The target was a DUF6508 domain-containing protein from Corynebacterium.

Target sequence: MMRDDLASLIDDLRQHAGPWEVPAARALTFLEEHGPGPADWPTWETGAELYATLTPERVSTLDQETTLLLLSGLAREEEHRQGSWVAMFESGRGTWLFERWLELAR

Starting minibinder sequence: MTELEKLANDMLFLVLIYPEGGGLDKKDLEDLKIARDYYKANPEKFPTEKFYDRVIKLFDKQIKRLE

Predicted starting complex, target first:
Amino acid sequence: MMRDDLASLIDDLRQHAGPWEVPAARALTFLEEHGPGPADWPTWETGAELYATLTPERVSTLDQETTLLLLSGLAREEEHRQGSWVAMFESGRGTWLFERWLELAR
Amino acid sequence: MTELEKLANDMLFLVLIYPEGGGLDKKDLEDLKIARDYYKANPEKFPTEKFYDRVIKLFDKQIKRLE
Repeated sequence: MMRDDLASLIDDLRQHAGPWEVPAARALTFLEEHGPGPADWPTWETGAELYATLTPERVSTLDQETTLLLLSGLAREEEHRQGSWVAMFESGRGTWLFERWLELAR
Repeated sequence: MTELEKLANDMLFLVLIYPEGGGLDKKDLEDLKIARDYYKANPEKFPTEKFYDRVIKLFDKQIKRLE
């Protein structure tokens, strides 16, 4: 069940210590399986700049569409910025966004 | 989506999330120019002229910074 698998992933992310390559890859695979396809960014007028200013407080206000579209774009960023997906988890932002996804999936 | 559309779409995301240019450097310059030119040729992709204008300004700003 998608929600149970997402909760399991988040438990791993919260408990992880050490290098992030493996848990970030697991998160990416989960996103590829359950998330949206590529977004059409010309229509995403309201979502801009969220990542650069992202805080736990800002994350708590995101709706499901915005959360998933942001994750989708950040996954695509890896194609242009090798290592950016792992860095997202190293900073804690990856865990925040996946936690928000679980909250909204309830 | 064509490969050109995919490139343009990816570069648009990056200028939107990095308006001060932090994630963009000189190796992106050609791709930024390609994406800007694509959207200048396809303004109907944007829901409003205001957003189109903002997007082109973001591309121009980064291209000027990196040239």

Nothing was measured at the bench; all structures and effects on binding were computed predictions.

## Round 1: Leu24Asp

Leu24, a binder loop residue that only grazed target Arg81, was changed to aspartate. Predicted binding after the mutation was greatly reduced. The variant could not be placed reliably on the target, so no contacts explained the loss, and the starting design remained the template.

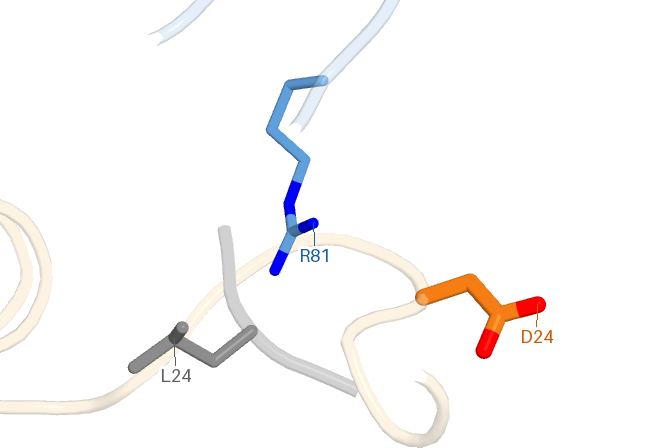
Leu24Asp overlaid on the template's pose near target Arg81, with the old side chain gray, the new one orange and target residues blue. Each close-up shows one of several predicted models, with close polar atoms joined by dashes; the description keeps to bonds found in a majority of the models.

## Round 2: Asn9Ala

Asn9, in binder helix 1, hydrogen-bonded to the backbone of target Ala39 and Trp41 and rested against Trp41. Under Asn9Ala, modelled binding was far worse. No dependable complex emerged, plausibly because a methyl group cannot replace the hydrogen bonds of an amide.

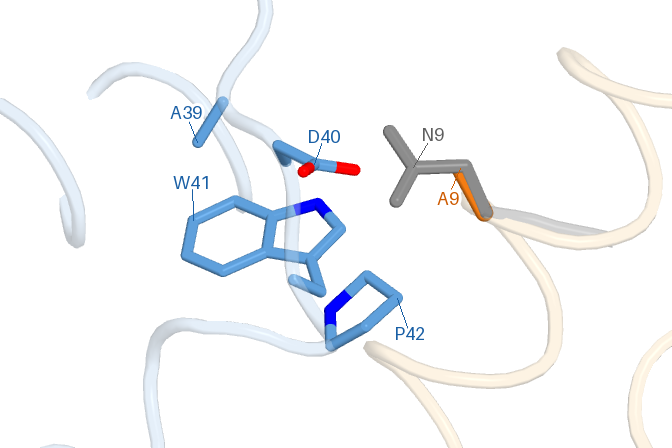
Asn9Ala overlaid on the template's pose, with target Ala39, Asp40, Trp41 and Pro42.

## Round 3: Asp25Trp

Binder loop residue Asp25 made marginal contact with target Arg81. Asp25Trp was evaluated for its effect on binding, and the prediction was neutral. Tryptophan also scarcely reached Arg81, suggesting a peripheral position, and the template kept its aspartate.

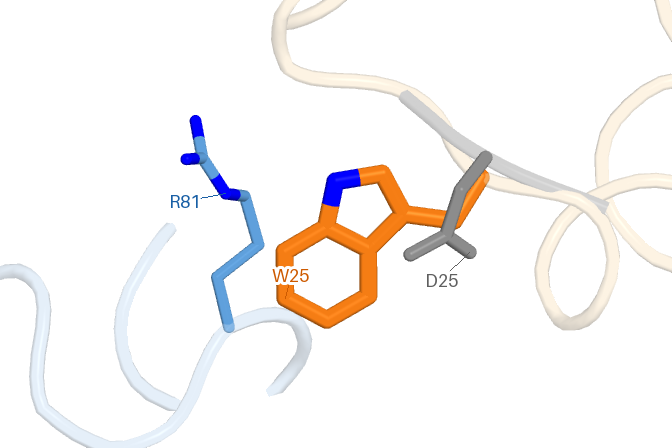
Asp25Trp beside target Arg81.

## Round 4: Asp10Ser

Serine replaced Asp10 of binder helix 1, which formed a salt bridge with target Arg76 and both touched and hydrogen-bonded to target His80. Expected binding fell sharply. The variant had no well-defined placement, and serine, short and uncharged, probably could not sustain those interactions.

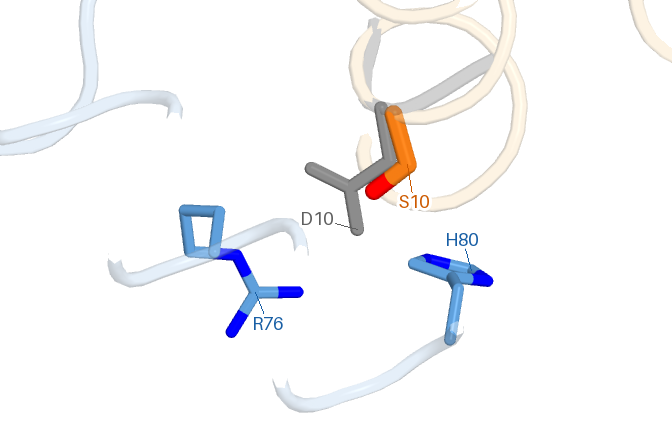
Asp10Ser overlaid on the template's pose, with target Arg76 and His80.

## Round 5: Phe13Leu

Phe13, in binder helix 1, lay against target Trp41, Trp44, Leu70, Gly73 and Leu74. Under Phe13Leu, computed binding was worse. The geometry of the complex became uncertain. Leucine is also hydrophobic, but it may have covered this broad nonpolar patch less fully than an aromatic ring.

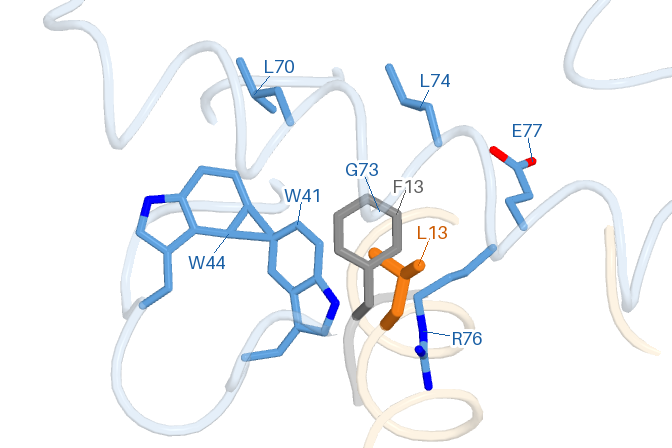
Phe13Leu among target Trp41, Trp44, Leu70, Gly73 and Leu74.

## Round 6: Asp10Leu

Asp10Leu put a hydrocarbon side chain in place of the binder carboxylate that engaged target Arg76 and His80. The binding prediction was strongly unfavorable. No reliable arrangement was found. Since small polar serine and larger nonpolar leucine both fared badly, the missing charge was a likely common cause.

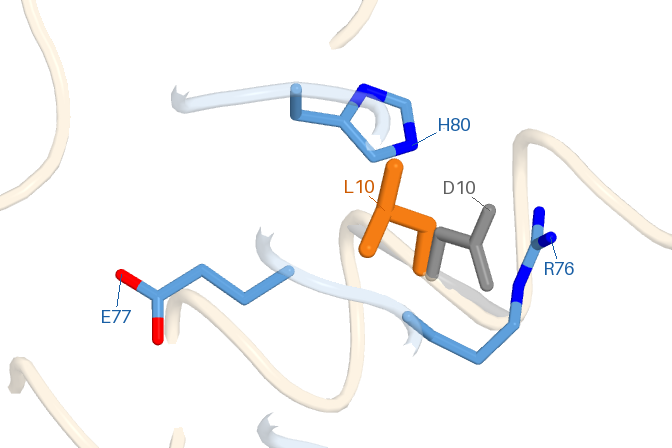
Asp10Leu overlaid on the template's pose, with target Arg76, Glu77 and His80.

## Round 7: Phe51His

Histidine replaced Phe51 of binder helix 3, which contacted target Pro42, Trp44 and Glu45. Predicted binding improved, and the variant became the template.

Of those partners, His51 retained only Glu45. Elsewhere, binder Asp10 settled against target Arg76 and binder Pro47 against target Thr43, while binder Leu16 lost contact with target Ala48. A smaller, polar ring may have suited the acidic neighbor better and allowed the binder to shift.

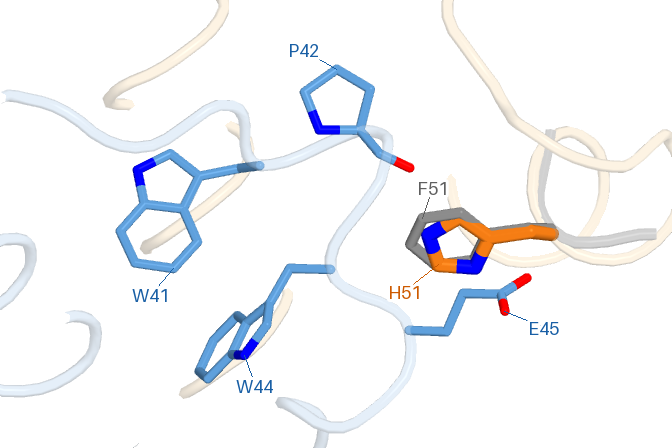
Phe51His with target Trp41, Pro42, Trp44 and Glu45.

## Round 8: Asp25Trp

Asp25Trp was repeated on the His51 template, where binder Asp25 still only brushed target Arg81. Modelled binding was essentially unaffected. This time the indole ring lay against Arg81, but the contact apparently brought little net benefit, and the mutation was not kept.

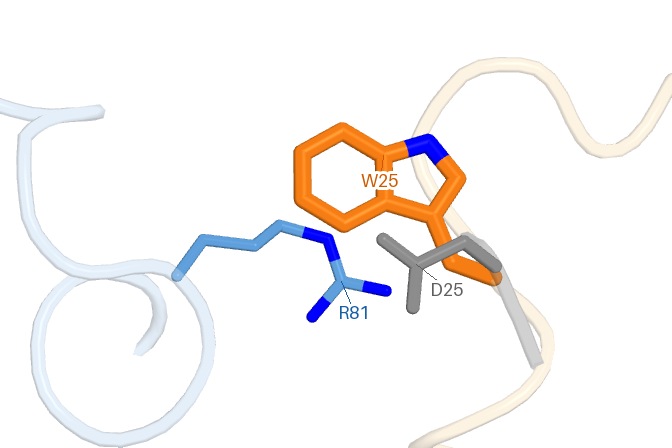
Asp25Trp next to target Arg81.

## Round 9: Pro47Trp

Binder loop residue Pro47 rested against target Thr43 and Glu45. Pro47Trp was evaluated, and its computed effect on binding was strongly unfavorable. The variant could not be positioned with confidence. Proline restricts the backbone, so its loss may have loosened the loop, or tryptophan may have been too bulky.

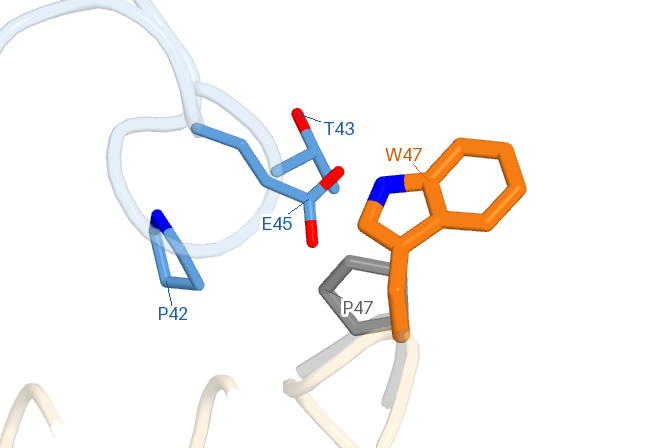
Pro47Trp overlaid on the template's pose, with target Pro42, Thr43 and Glu45.

## Round 10: Phe46Val

Phe46, a binder loop residue lying against target Pro42, was changed to valine. Predicted binding was much reduced. No trustworthy binding mode emerged. Aromatic rings stack well against proline, and valine probably lacked the reach and flat face to do so.

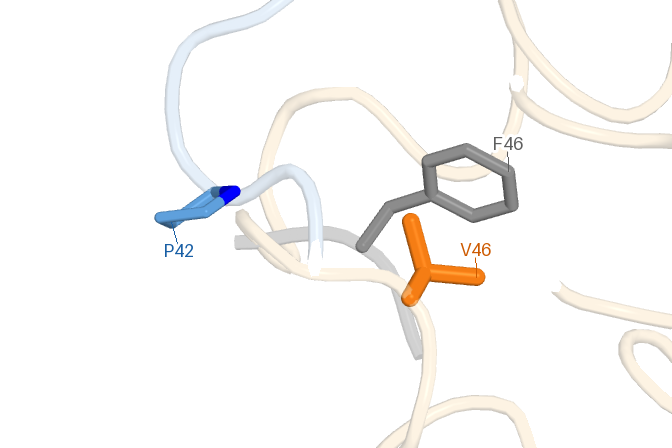
Phe46Val beside target Pro42.

## Round 11: Leu12Val

Leu12, in binder helix 1, contacted target Trp41 and Pro42. Under Leu12Val, modelled binding was far better, and the mutation joined His51 in the template.

Valine kept the same partners, and binder Arg54 gained a hydrogen bond to the backbone of target Glu45. The shorter side chain may have let the surfaces fit more closely, although the contacts did not fully account for so large a gain.

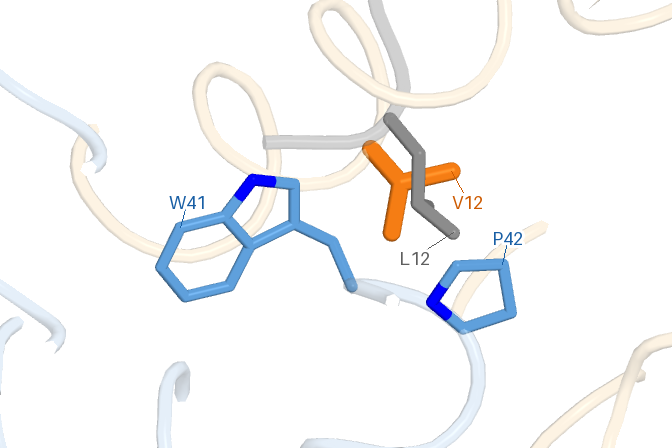
Leu12Val with target Trp41 and Pro42.

## Round 12: Asp10Thr

Threonine replaced binder Asp10, which lay against target Arg76 and His80, forming a salt bridge with the former and a hydrogen bond with the latter. The binding prediction was strongly unfavorable.

Thr10 still touched both residues but made neither polar interaction. Binder Tyr18 also lost its hydrogen bond and packing with target Glu77, while binder Asp28 gained a hydrogen bond to target His80. Together with the serine and leucine variants, this suggested that the site needed the carboxylate and that filling the space was insufficient.

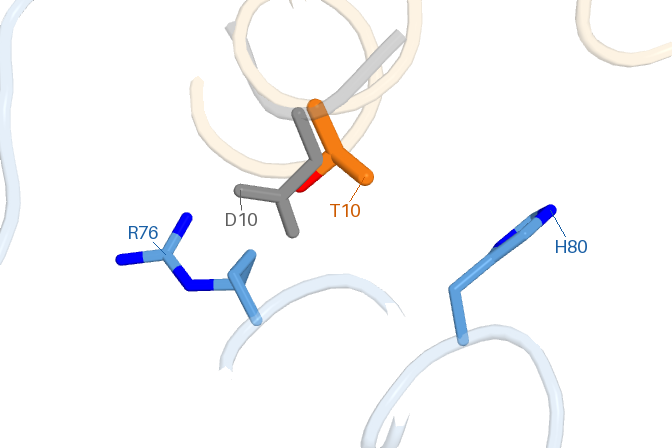
Asp10Thr with target Arg76 and His80.

## Round 13: Asn9Pro

Asn9Pro removed the binder amide that hydrogen-bonded to the backbone of target Ala39 and Trp41. Expected binding dropped steeply. Proline made only glancing contact with target Trp41 and Pro42. Like alanine, it could not supply the hydrogen bonds, the likely shared defect, and it may also have distorted helix 1.

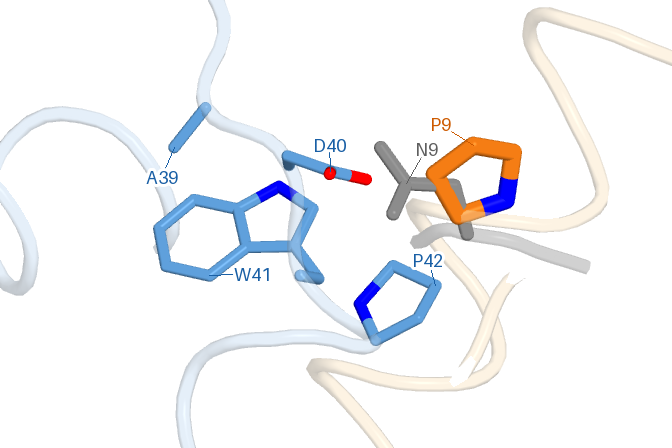
Asn9Pro with target Ala39, Asp40, Trp41 and Pro42.

## Round 14: Leu24Trp

Binder Leu24 still lay at the fringe of target Arg81. Under Leu24Trp, computed binding was better, and the mutation was carried forward. Tryptophan likewise only skimmed Arg81, so the contacts did not explain the gain. The contrast with aspartate hinted that this position preferred a large, mostly nonpolar residue.

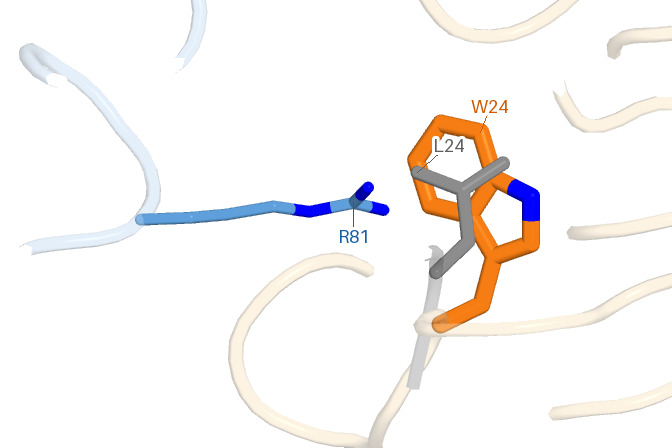
Leu24Trp beside target Arg81.

## Round 15: Leu16Ile and Gly23Ala

Leu16Ile and Gly23Ala were made together. In this template, Leu16 of binder helix 1 again touched target Ala48, and the backbone of binder loop residue Gly23 hydrogen-bonded to target Arg81. The binding prediction for the pair was favorable, and both entered the template.

Ile16 lay against target Trp44 and Gly47 instead, while Ala23 preserved the backbone hydrogen bond. Better nonpolar packing or a stiffer loop could have helped, but neither mutation was tried alone, so neither could be credited.

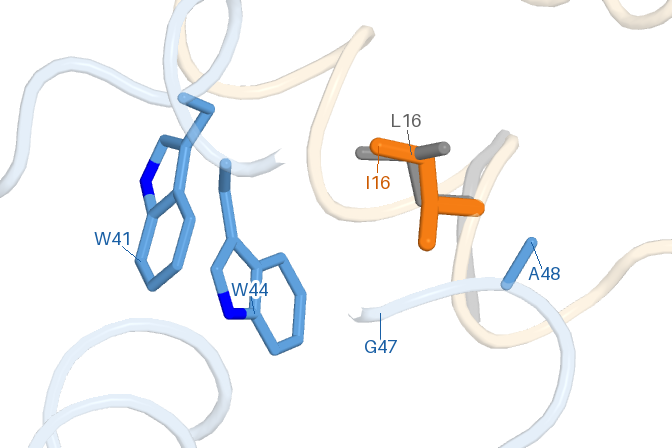
Leu16Ile with target Trp41, Trp44, Gly47 and Ala48.

## Round 16: Asp28Ile

Isoleucine replaced Asp28 of binder helix 2, which formed a salt bridge with target Arg81. Predicted binding was greatly reduced, and the template was retained.

Ile28 only grazed target His80. Binder Met11 gained contact with that histidine, but the backbone of binder Ala23 lost its hydrogen bond to target Arg81. The aspartate had probably helped hold the arginine in place for the loop.

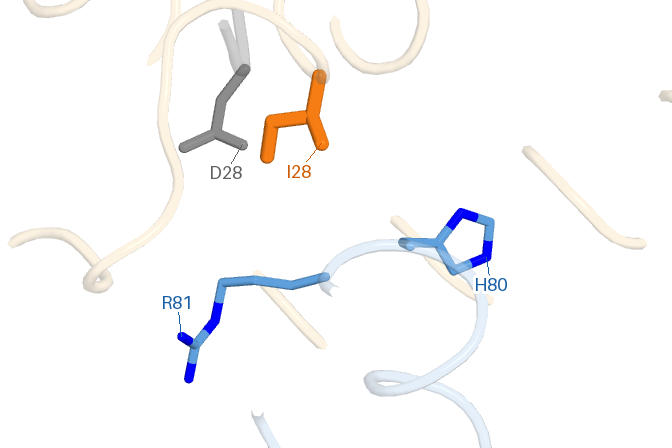
Asp28Ile with target His80 and Arg81.

## The resulting design

The best design was the template from round 15, carrying Leu12Val, Leu16Ile, Gly23Ala, Leu24Trp and Phe51His. It was predicted to bind far better than the starting design, and its interface was modelled with confidence.

Final sequence: MTELEKLANDMVFLVIIYPEGGAWDKKDLEDLKIARDYYKANPEKFPTEKHYDRVIKLFDKQIKRLE

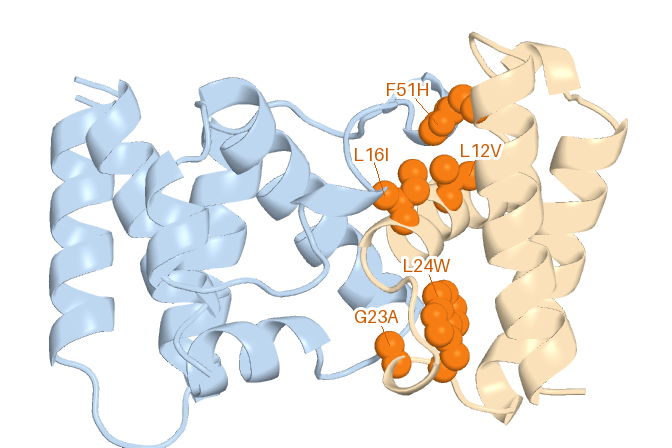
The final complex, with the target pale blue, the binder pale orange and side chains that differ from the start shown as orange spheres.

## What the target preferred

The predictions favored a nonpolar center on binder helix 1. Aromatic Phe13 covered the patch around target Trp41 and Trp44, compact Val12 met target Trp41 and Pro42, and Ile16 and Ile17 both reached target Trp44. Alongside, they favored an aromatic ring at binder position 46 against target Pro42, proline at 47, and histidine at 51, which in the final model hydrogen-bonded to the Pro42 backbone.

Around this center, they favored specific polar partners on the binder: Asn9 for the backbone of target Ala39 and Trp41, Asp10 for target Arg76 and His80, and Asp28 for target Arg81. Tryptophan suited binder position 24 and ultimately rested against that same arginine, but made little difference at 25.

The binder changes to avoid, according to the predictions, were removing the amide at 9 or the negative charge at 10 or 28, trading the rings at 13 or 46 for smaller aliphatic groups, and placing tryptophan at 47 or aspartate at 24.